Biochemist: A phenylalanine on one of the target's strands stands out at this site, an aromatic ring among many polar side chains. The target is a pyrroline-5-carboxylate reductase catalytic N-terminal domain-containing protein from Chloroflexota, and its partner is a 94-residue minibinder.

Target: MSSKSLVGFIGGTGPEGLGLGLRFALSNIKVIIGSRTIENAERAVSHIKSKVPNGYISGGLNWEVAEKCDPVFIAVPYQAQRSTLEELKDRLANKNVISVVAPLKFENGIAMSEAVPAGSAALEAAHILNKSMVSAGFHNISARDLLDPNAIIDSDVIVFSDNDECKSITMGLAKLLNGVRAIDGGGLINAKYAEDLTALLLNINKTYKAHSAIRITGIEV

Starting binder: KKKKFSFDDDDDEEIDEEEIKSAEKILKLIRKYNKKKISEKDFMKELKEAIKEYIEKFGEDPELPLALFLEKNDVNEFMLDLVAFVYYQIIENR

Predicted starting complex, target first:
Amino acid sequence: MSSKSLVGFIGGTGPEGLGLGLRFALSNIKVIIGSRTIENAERAVSHIKSKVPNGYISGGLNWEVAEKCDPVFIAVPYQAQRSTLEELKDRLANKNVISVVAPLKFENGIAMSEAVPAGSAALEAAHILNKSMVSAGFHNISARDLLDPNAIIDSDVIVFSDNDECKSITMGLAKLLNGVRAIDGGGLINAKYAEDLTALLLNINKTYKAHSAIRITGIEV
Amino acid sequence: KKKKFSFDDDDDEEIDEEEIKSAEKILKLIRKYNKKKISEKDFMKELKEAIKEYIEKFGEDPELPLALFLEKNDVNEFMLDLVAFVYYQIIENR
């Protein structure tokens, strides 16, 4: 992973995208936060700059992120994924795209994973973005911890991709998060397990009034 | 009319007093649910209505101010994601 990267976020104004953007800005990575509106992008930039005043961060529309950045995070909610990616797919051609999307739904006070015909949100993204290199990861990191620049992140990040270079870029970005180990989770077909784990952790968080995470024990990275 | 609300410790972003009042309505509903003073069914119905009103007043993309307001007021991650889910369900099904 090179400091020459311009890291972009499509749908980056939600807490998870904002938190990752803040963390990469802390590491002197150039970041563009994308949104449907300039107003939300600028609010997100102002929030990050309040905590990282010398950060290289700007805001833009999602299409500007898709055009200018590589790698590009997909941080929209699952309900907006298909329409967003269909609009942007030509601009994302030949770029590294990192999915942090979980297909959450809520029923009877329980967080669940919605069935995705492609198998997972990550596989759906790769199907739509058939000219891009796609990875997935970051599904289970608490946005609250990310948004506190002094917090050490007590979590592993498992990265999935069928493209070795995209996987390496994604794991490199994960390692910038203080306290995080990057773990090779294999091919993109395995991303469903991390997406499903997101729903499980939300239910655990509800029961214990917490912001839980995971560690993979028994390995050395 | 300019009453400021900041989403962090520094007051470097202005938020309309009407937006804060609308977000407080949602917060009060969440607290009522957490105290078991409303059924799951009634909570979901009222939550959808409150979020629909929020969207009508402030547009489709103000989720950042709402999400950060709720988080600052100790709303847990389950409920933050539930609110986001309902929010985007309304926008995508309009």

How do they meet?

Structural biologist: That ring is target Phe106, and binder Phe78, Leu82 and Phe85 lie against it from helix 4. Binder helix 3 covers a second patch around target Pro15, Leu18 and His47. All structures and outcomes here come from computed predictions, not measurements.

Biochemist: Does D61Y/P65Y/F78E gain or lose predicted affinity against the start?

Structural biologist: It loses a great deal, and no reliable pose remains. Binder Asp61 originally meets target Arg36 and Asn40, and Pro65 rests on target Arg43. Binder Phe78 sits among target Phe106, Ala111 and Leu202, where a carboxylate is probably costly, though all three substitutions may contribute.

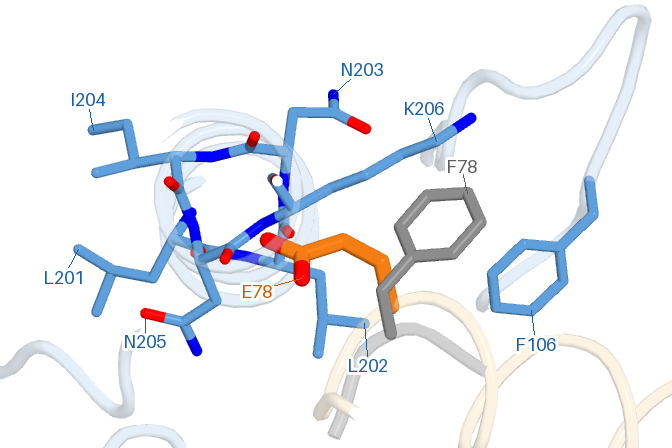
F78E laid onto the earlier pose, with the old side chain gray, the new one orange, and target residues including Phe106, Leu202 and Lys206 blue. Each close-up shows one of several predicted models, with close polar atoms joined by dashes; the text follows the consensus of the predictions, so the two can differ.

Biochemist: How does E40K/L68K/E77S/I91Y compare with the start?

Structural biologist: It is predicted to fall far short, with no dependable placement. Binder Glu40 and Glu77 normally hydrogen-bond to target Gly109 and Ser142, respectively. Binder Leu68 covers target Leu18 and His47, while Ile91 only grazes target Arg36. Disturbing several contacts together may explain the loss.

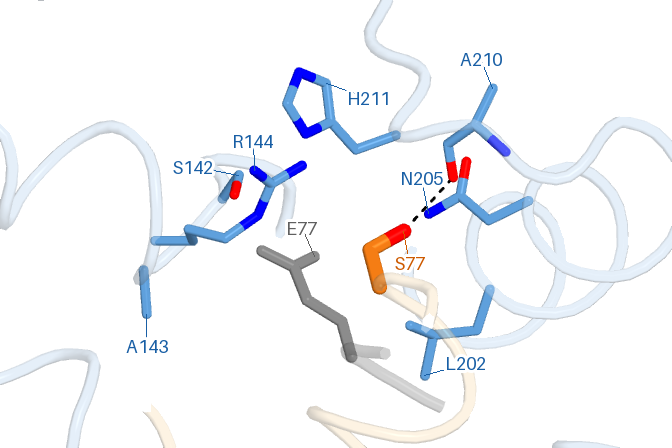
E77S with target Ser142, Arg144 and His211.

Biochemist: Verdict on D12L/D61E/E77S/F78N?

Structural biologist: Strongly detrimental in the prediction, and the pose is uncertain. Binder Asp12 has no lasting contact to lose, but the other three positions do. I suspect that asparagine cannot fill the space of the Phe78 ring, although this design does not isolate it.

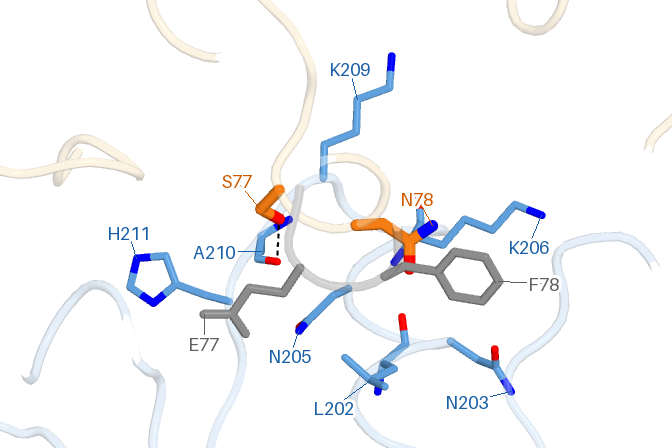
F78N/E77S with target Leu202, Lys206 and His211.

Biochemist: Does E40Q/L82I/F85Y/E92A push predicted affinity up or down?

Structural biologist: Far down, with no trustworthy pose to inspect. Alanine cannot keep binder Glu92's salt bridge to target Arg36, and two neighbours of target Phe106 change shape at once. Which matters most is unclear.

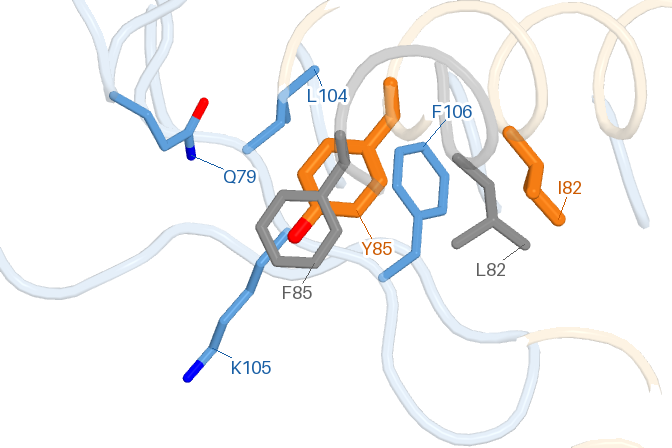
F85Y/L82I with target Gln79, Leu104, Lys105 and Phe106.

Biochemist: Choose one label for L82T/F85Q: beneficial, detrimental or neutral.

Structural biologist: Detrimental, as modelled. Binder Thr82 scarcely reaches target Phe106. Binder Gln85 hydrogen-bonds to the backbone of target Leu104 but gives up the ring's packing along Leu104, Lys105 and Phe106. The new bond apparently cannot repay the lost nonpolar contact, and the start remains the incumbent.

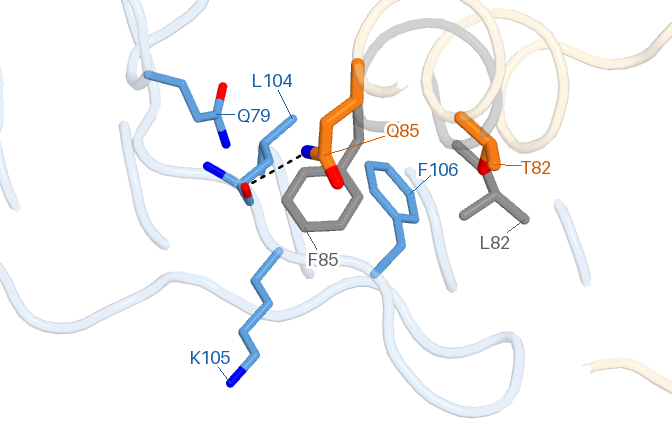
F85Q/L82T with target Gln79, Leu104 and Phe106.

Biochemist: Does N34D/F78Y/F85Y gain or lose predicted affinity?

Structural biologist: It gains, and becomes the incumbent. Binder Tyr78 keeps most of the old ring's packing and adds hydrogen bonds to the backbone of target Gly109 and Ile110. Binder Tyr85 retains the old contacts, and position 34 in helix 1 has no steady partner either way. Tyrosine plausibly suits a nonpolar pocket edged by exposed backbone, but the credit belongs to the set.

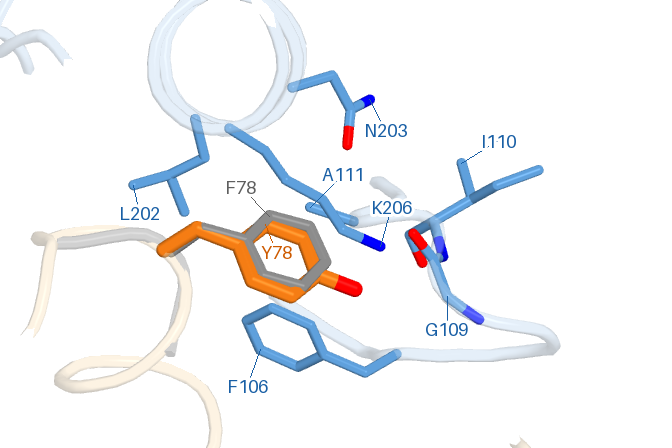
F78Y with target Phe106, Gly109, Ile110 and Leu202.

Biochemist: How does E77D/D81A compare with that incumbent?

Structural biologist: It is predicted to outperform it, and both substitutions carry forward. Binder Asp77 keeps the hydrogen bond to target Ser142 and adds one to His211, giving up those to the backbone of Ala143 and Arg144. Binder Ala81 touches target Leu202, as aspartate does. The shorter acid may fit better, and removing a charge beside leucine may also help.

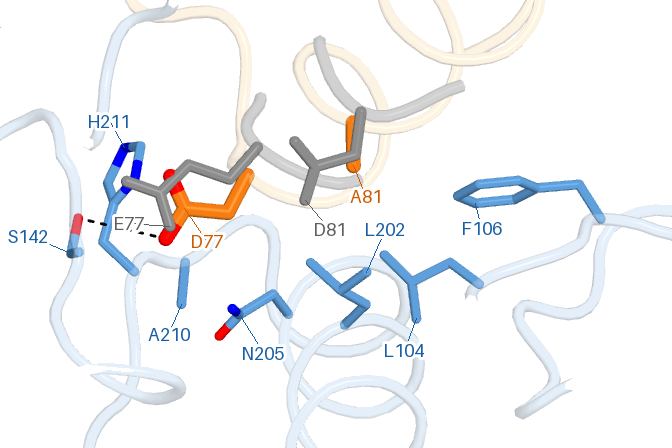
E77D/D81A with target Ser142, Leu202 and His211.

Biochemist: Verdict on D61E/E71D/Y85L/E92L?

Structural biologist: Detrimental, by prediction. Binder Glu61 and Asp71 form salt bridges to target Arg36 and Lys51, respectively, but position 92 loses its bridge to Arg36. Binder Leu85 misses target Gln79 and Leu104, which tyrosine reaches, and binder Tyr78 loses some contact too. The new charge pairs seem not to compensate for losses along helix 4.

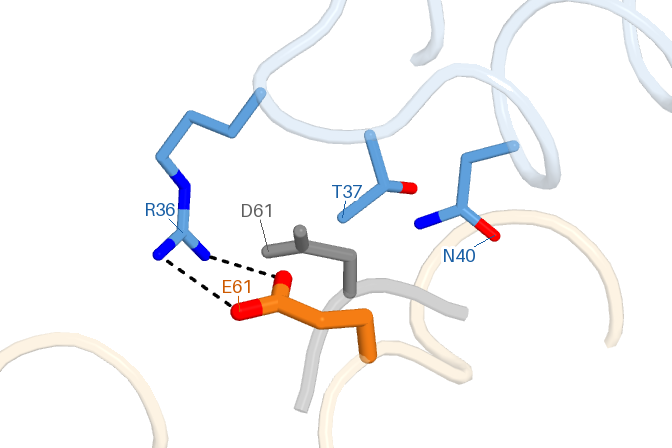
D61E with target Arg36, Thr37 and Asn40.

Biochemist: Does Y33K/V75N move predicted affinity up or down?

Structural biologist: Sharply down. Binder Tyr33, in helix 1, lies against target Lys206 and hydrogen-bonds to it; lysine does neither and brings a like charge. Binder Asn75, in a loop, only brushes the target where valine has no steady contact. Binder Asp34 picks up a salt bridge to target Lys206, but Glu40 lets go of target Asn108 and Gly109. Losing the tyrosine seems the likelier cause.

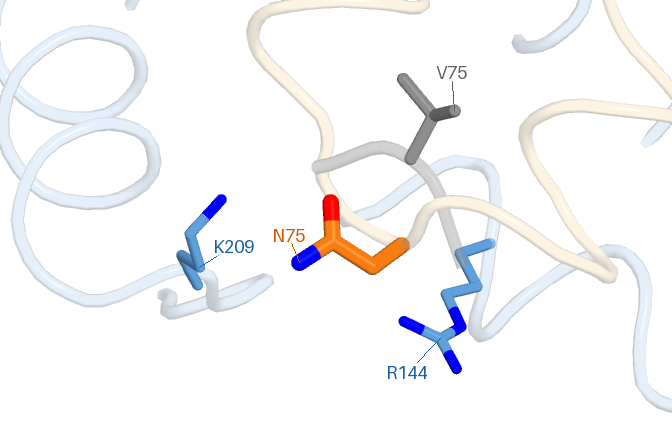
V75N with target Arg144 and Lys209.

Biochemist: Which label fits M44E/L64M: beneficial, detrimental or neutral?

Structural biologist: Neutral in the prediction, so the incumbent stays. Binder Glu44, in helix 2, makes a new hydrogen bond to the backbone of target Asn108. Binder Met64 keeps leucine's contacts with target Arg43 and Ala44 and adds Thr13. These extra contacts bring no evident benefit.

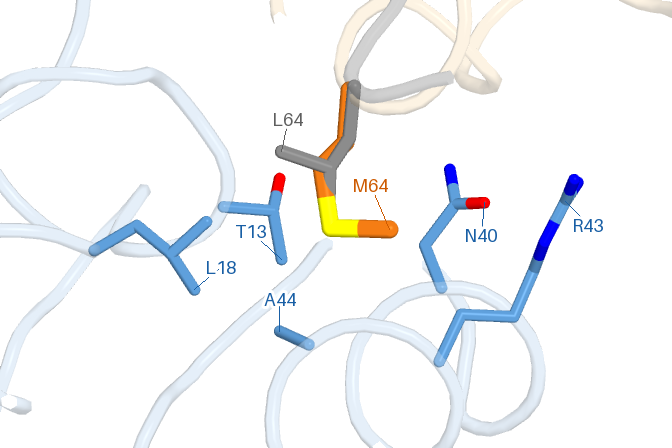
L64M with target Thr13, Arg43 and Ala44.

Biochemist: Does D11S/E13P/D61V/L64I gain or lose predicted affinity?

Structural biologist: Neither; predicted affinity is about conserved. Binder positions 11 and 13 stay clear of the target. Binder Val61 trades a backbone hydrogen bond to target Asn40 for packing along Glu39, Asn40 and Arg43, while binder Ile64 exchanges target Arg43 for Thr13. This region appears tolerant, and nothing carries forward.

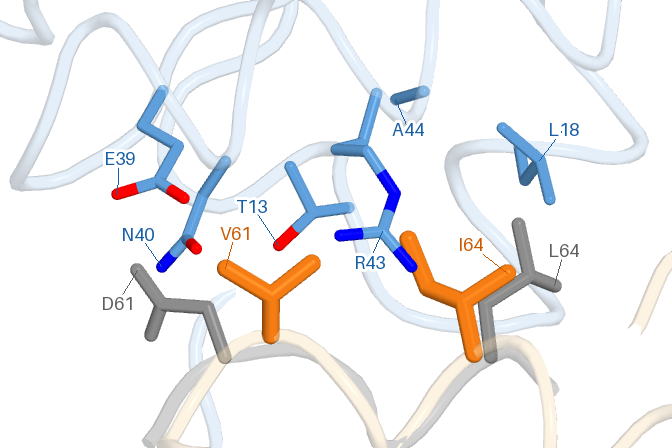
D61V/L64I with target Thr13, Asn40 and Arg43, the old binder laid onto the new pose.

Biochemist: How does D11N/V75I/Q89N compare with the incumbent?

Structural biologist: It is predicted to match it closely, and is not kept. Binder Asn11 reaches target Ser50, the backbone of binder Ile75 bonds to target Arg144, and binder Asn89 turns a glancing contact with target Gln79 into a hydrogen bond. Such bonds may do little more than replace bonds to water.

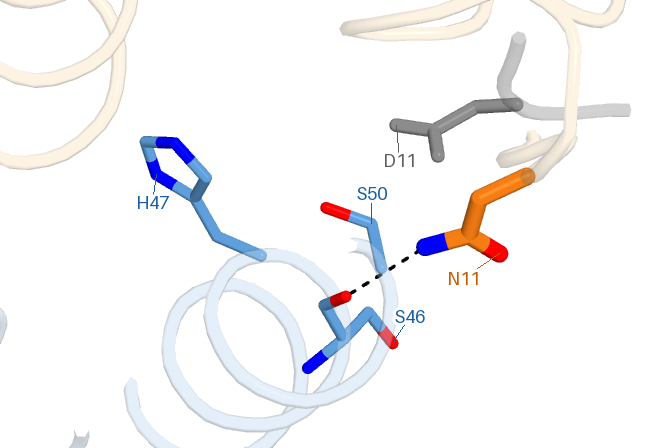
D11N with target Ser46, His47 and Ser50.

Biochemist: Verdict on E71Q/Y78F?

Structural biologist: Neutral, as computed, so the incumbent holds. Binder Gln71 stays against target Arg144 and adds a backbone hydrogen bond. Binder Phe78 fills the same pocket without tyrosine's bonds to target Gly109 and Ile110. That suggests the ring matters more than its hydroxyl, unless the two substitutions offset each other.

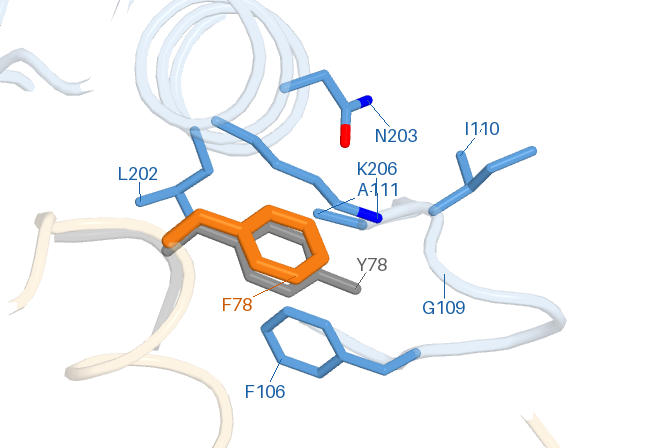
Y78F with target Phe106, Gly109, Ile110 and Leu202.

Biochemist: Does K3L/E13F/E40Q/E71I push predicted affinity up or down?

Structural biologist: Up, and this design becomes the incumbent. Binder Phe13, on strand 2, reaches target His47, where glutamate has no steady contact. Binder Ile71 stays on target Arg144 and adds a backbone hydrogen bond. Binder Gln40 keeps target Asn108 but loses the bond to Gly109, and position 3 remains off the interface. Binder Leu64 also gains target Pro15 and His47, so better nonpolar coverage there is a plausible reason, though no substitution is isolated.

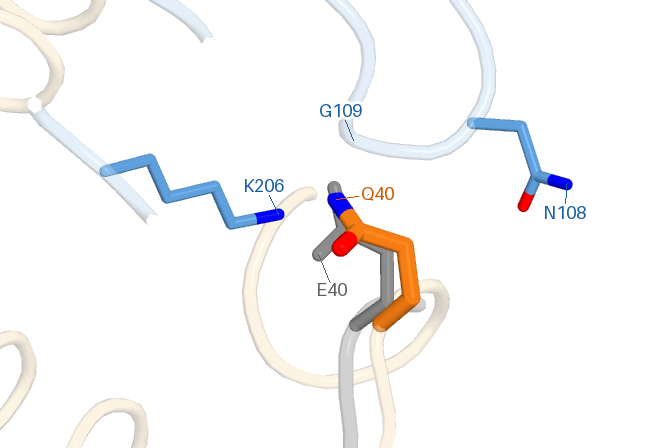
E40Q with target Asn108, Gly109 and Lys206.

Biochemist: Is D11G/E19M/L64M beneficial, detrimental or neutral?

Structural biologist: Neutral, by prediction, and it is not kept. Binder Gly11 loses aspartate's contact with target Lys51, and position 19 has no partner before or after. Binder Met64 keeps target Leu18 and Ala44 but swaps Pro15 and His47 for Arg43. Again, position 64 seems to accept different aliphatic shapes.

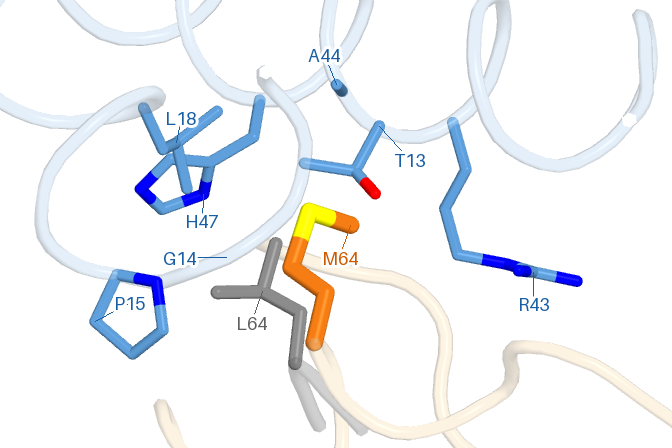
L64M with target Pro15, Leu18, Arg43 and His47.

Biochemist: Does L68F/Y78E/L82Q/Y85F gain or lose predicted affinity?

Structural biologist: It loses. Binder Phe68 spreads beyond target His47 onto Pro15, Leu18 and Leu147, but binder Glu78 loses tyrosine's hold on target Gly109 and Ala111. Binder Gln82 still touches target Phe106, now with a polar side chain, and binder Phe85 no longer reaches target Leu104. Polar groups around Phe106 probably outweigh any benefit at position 68.

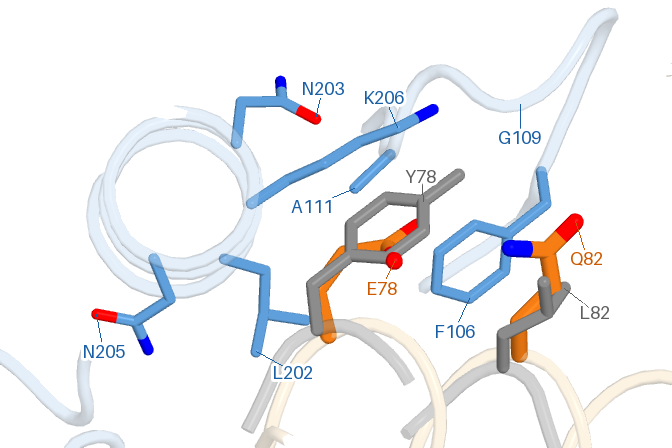
Y78E/L82Q with target Phe106, Gly109, Leu202 and Lys206.

Biochemist: Which design is best overall?

Structural biologist: The incumbent carrying K3L/E13F/N34D/E40Q/E71I/E77D/F78Y/D81A/F85Y. It is predicted to be far better than the start, with a confidently modelled interface.

Final binder: KKLKFSFDDDDDFEIDEEEIKSAEKILKLIRKYDKKKISQKDFMKELKEAIKEYIEKFGEDPELPLALFLIKNDVNDYMLALVAYVYYQIIENR

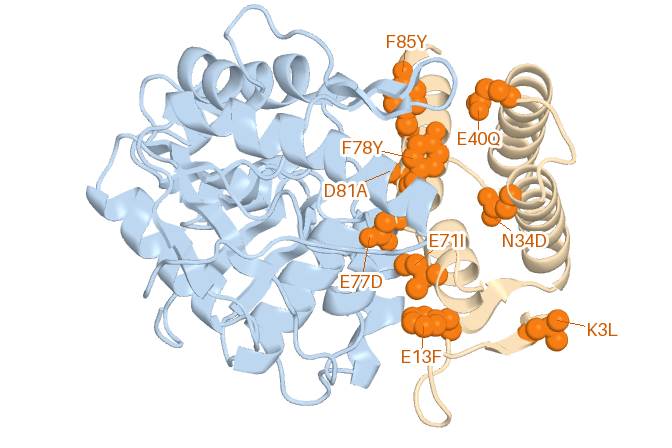
The whole final complex, with the target pale blue, the binder pale orange and side chains that differ from the start as orange spheres.

Biochemist: What does this target want from a binder?

Structural biologist: The predictions favor a largely nonpolar face on helix 4 against target Phe106 and Leu202: tyrosine or phenylalanine at 78, an aromatic ring at 85, leucine at 82 and alanine at 81. Around it, they favor binder Asp77 bonding to target Ser142, binder Tyr33 against target Lys206, and binder Glu92 paired with target Arg36. Binder Phe13 on target His47 and binder Ile71 on target Arg144 also belong to a favored set, while binder positions 11, 61 and 64 tolerate some variety.

Because the substitutions come in groups, each preference is an inference. The predictions argue against charged or small polar replacements around target Phe106, against lysine at binder position 33, and against trading ring packing for extra hydrogen bonds or salt bridges at the rim.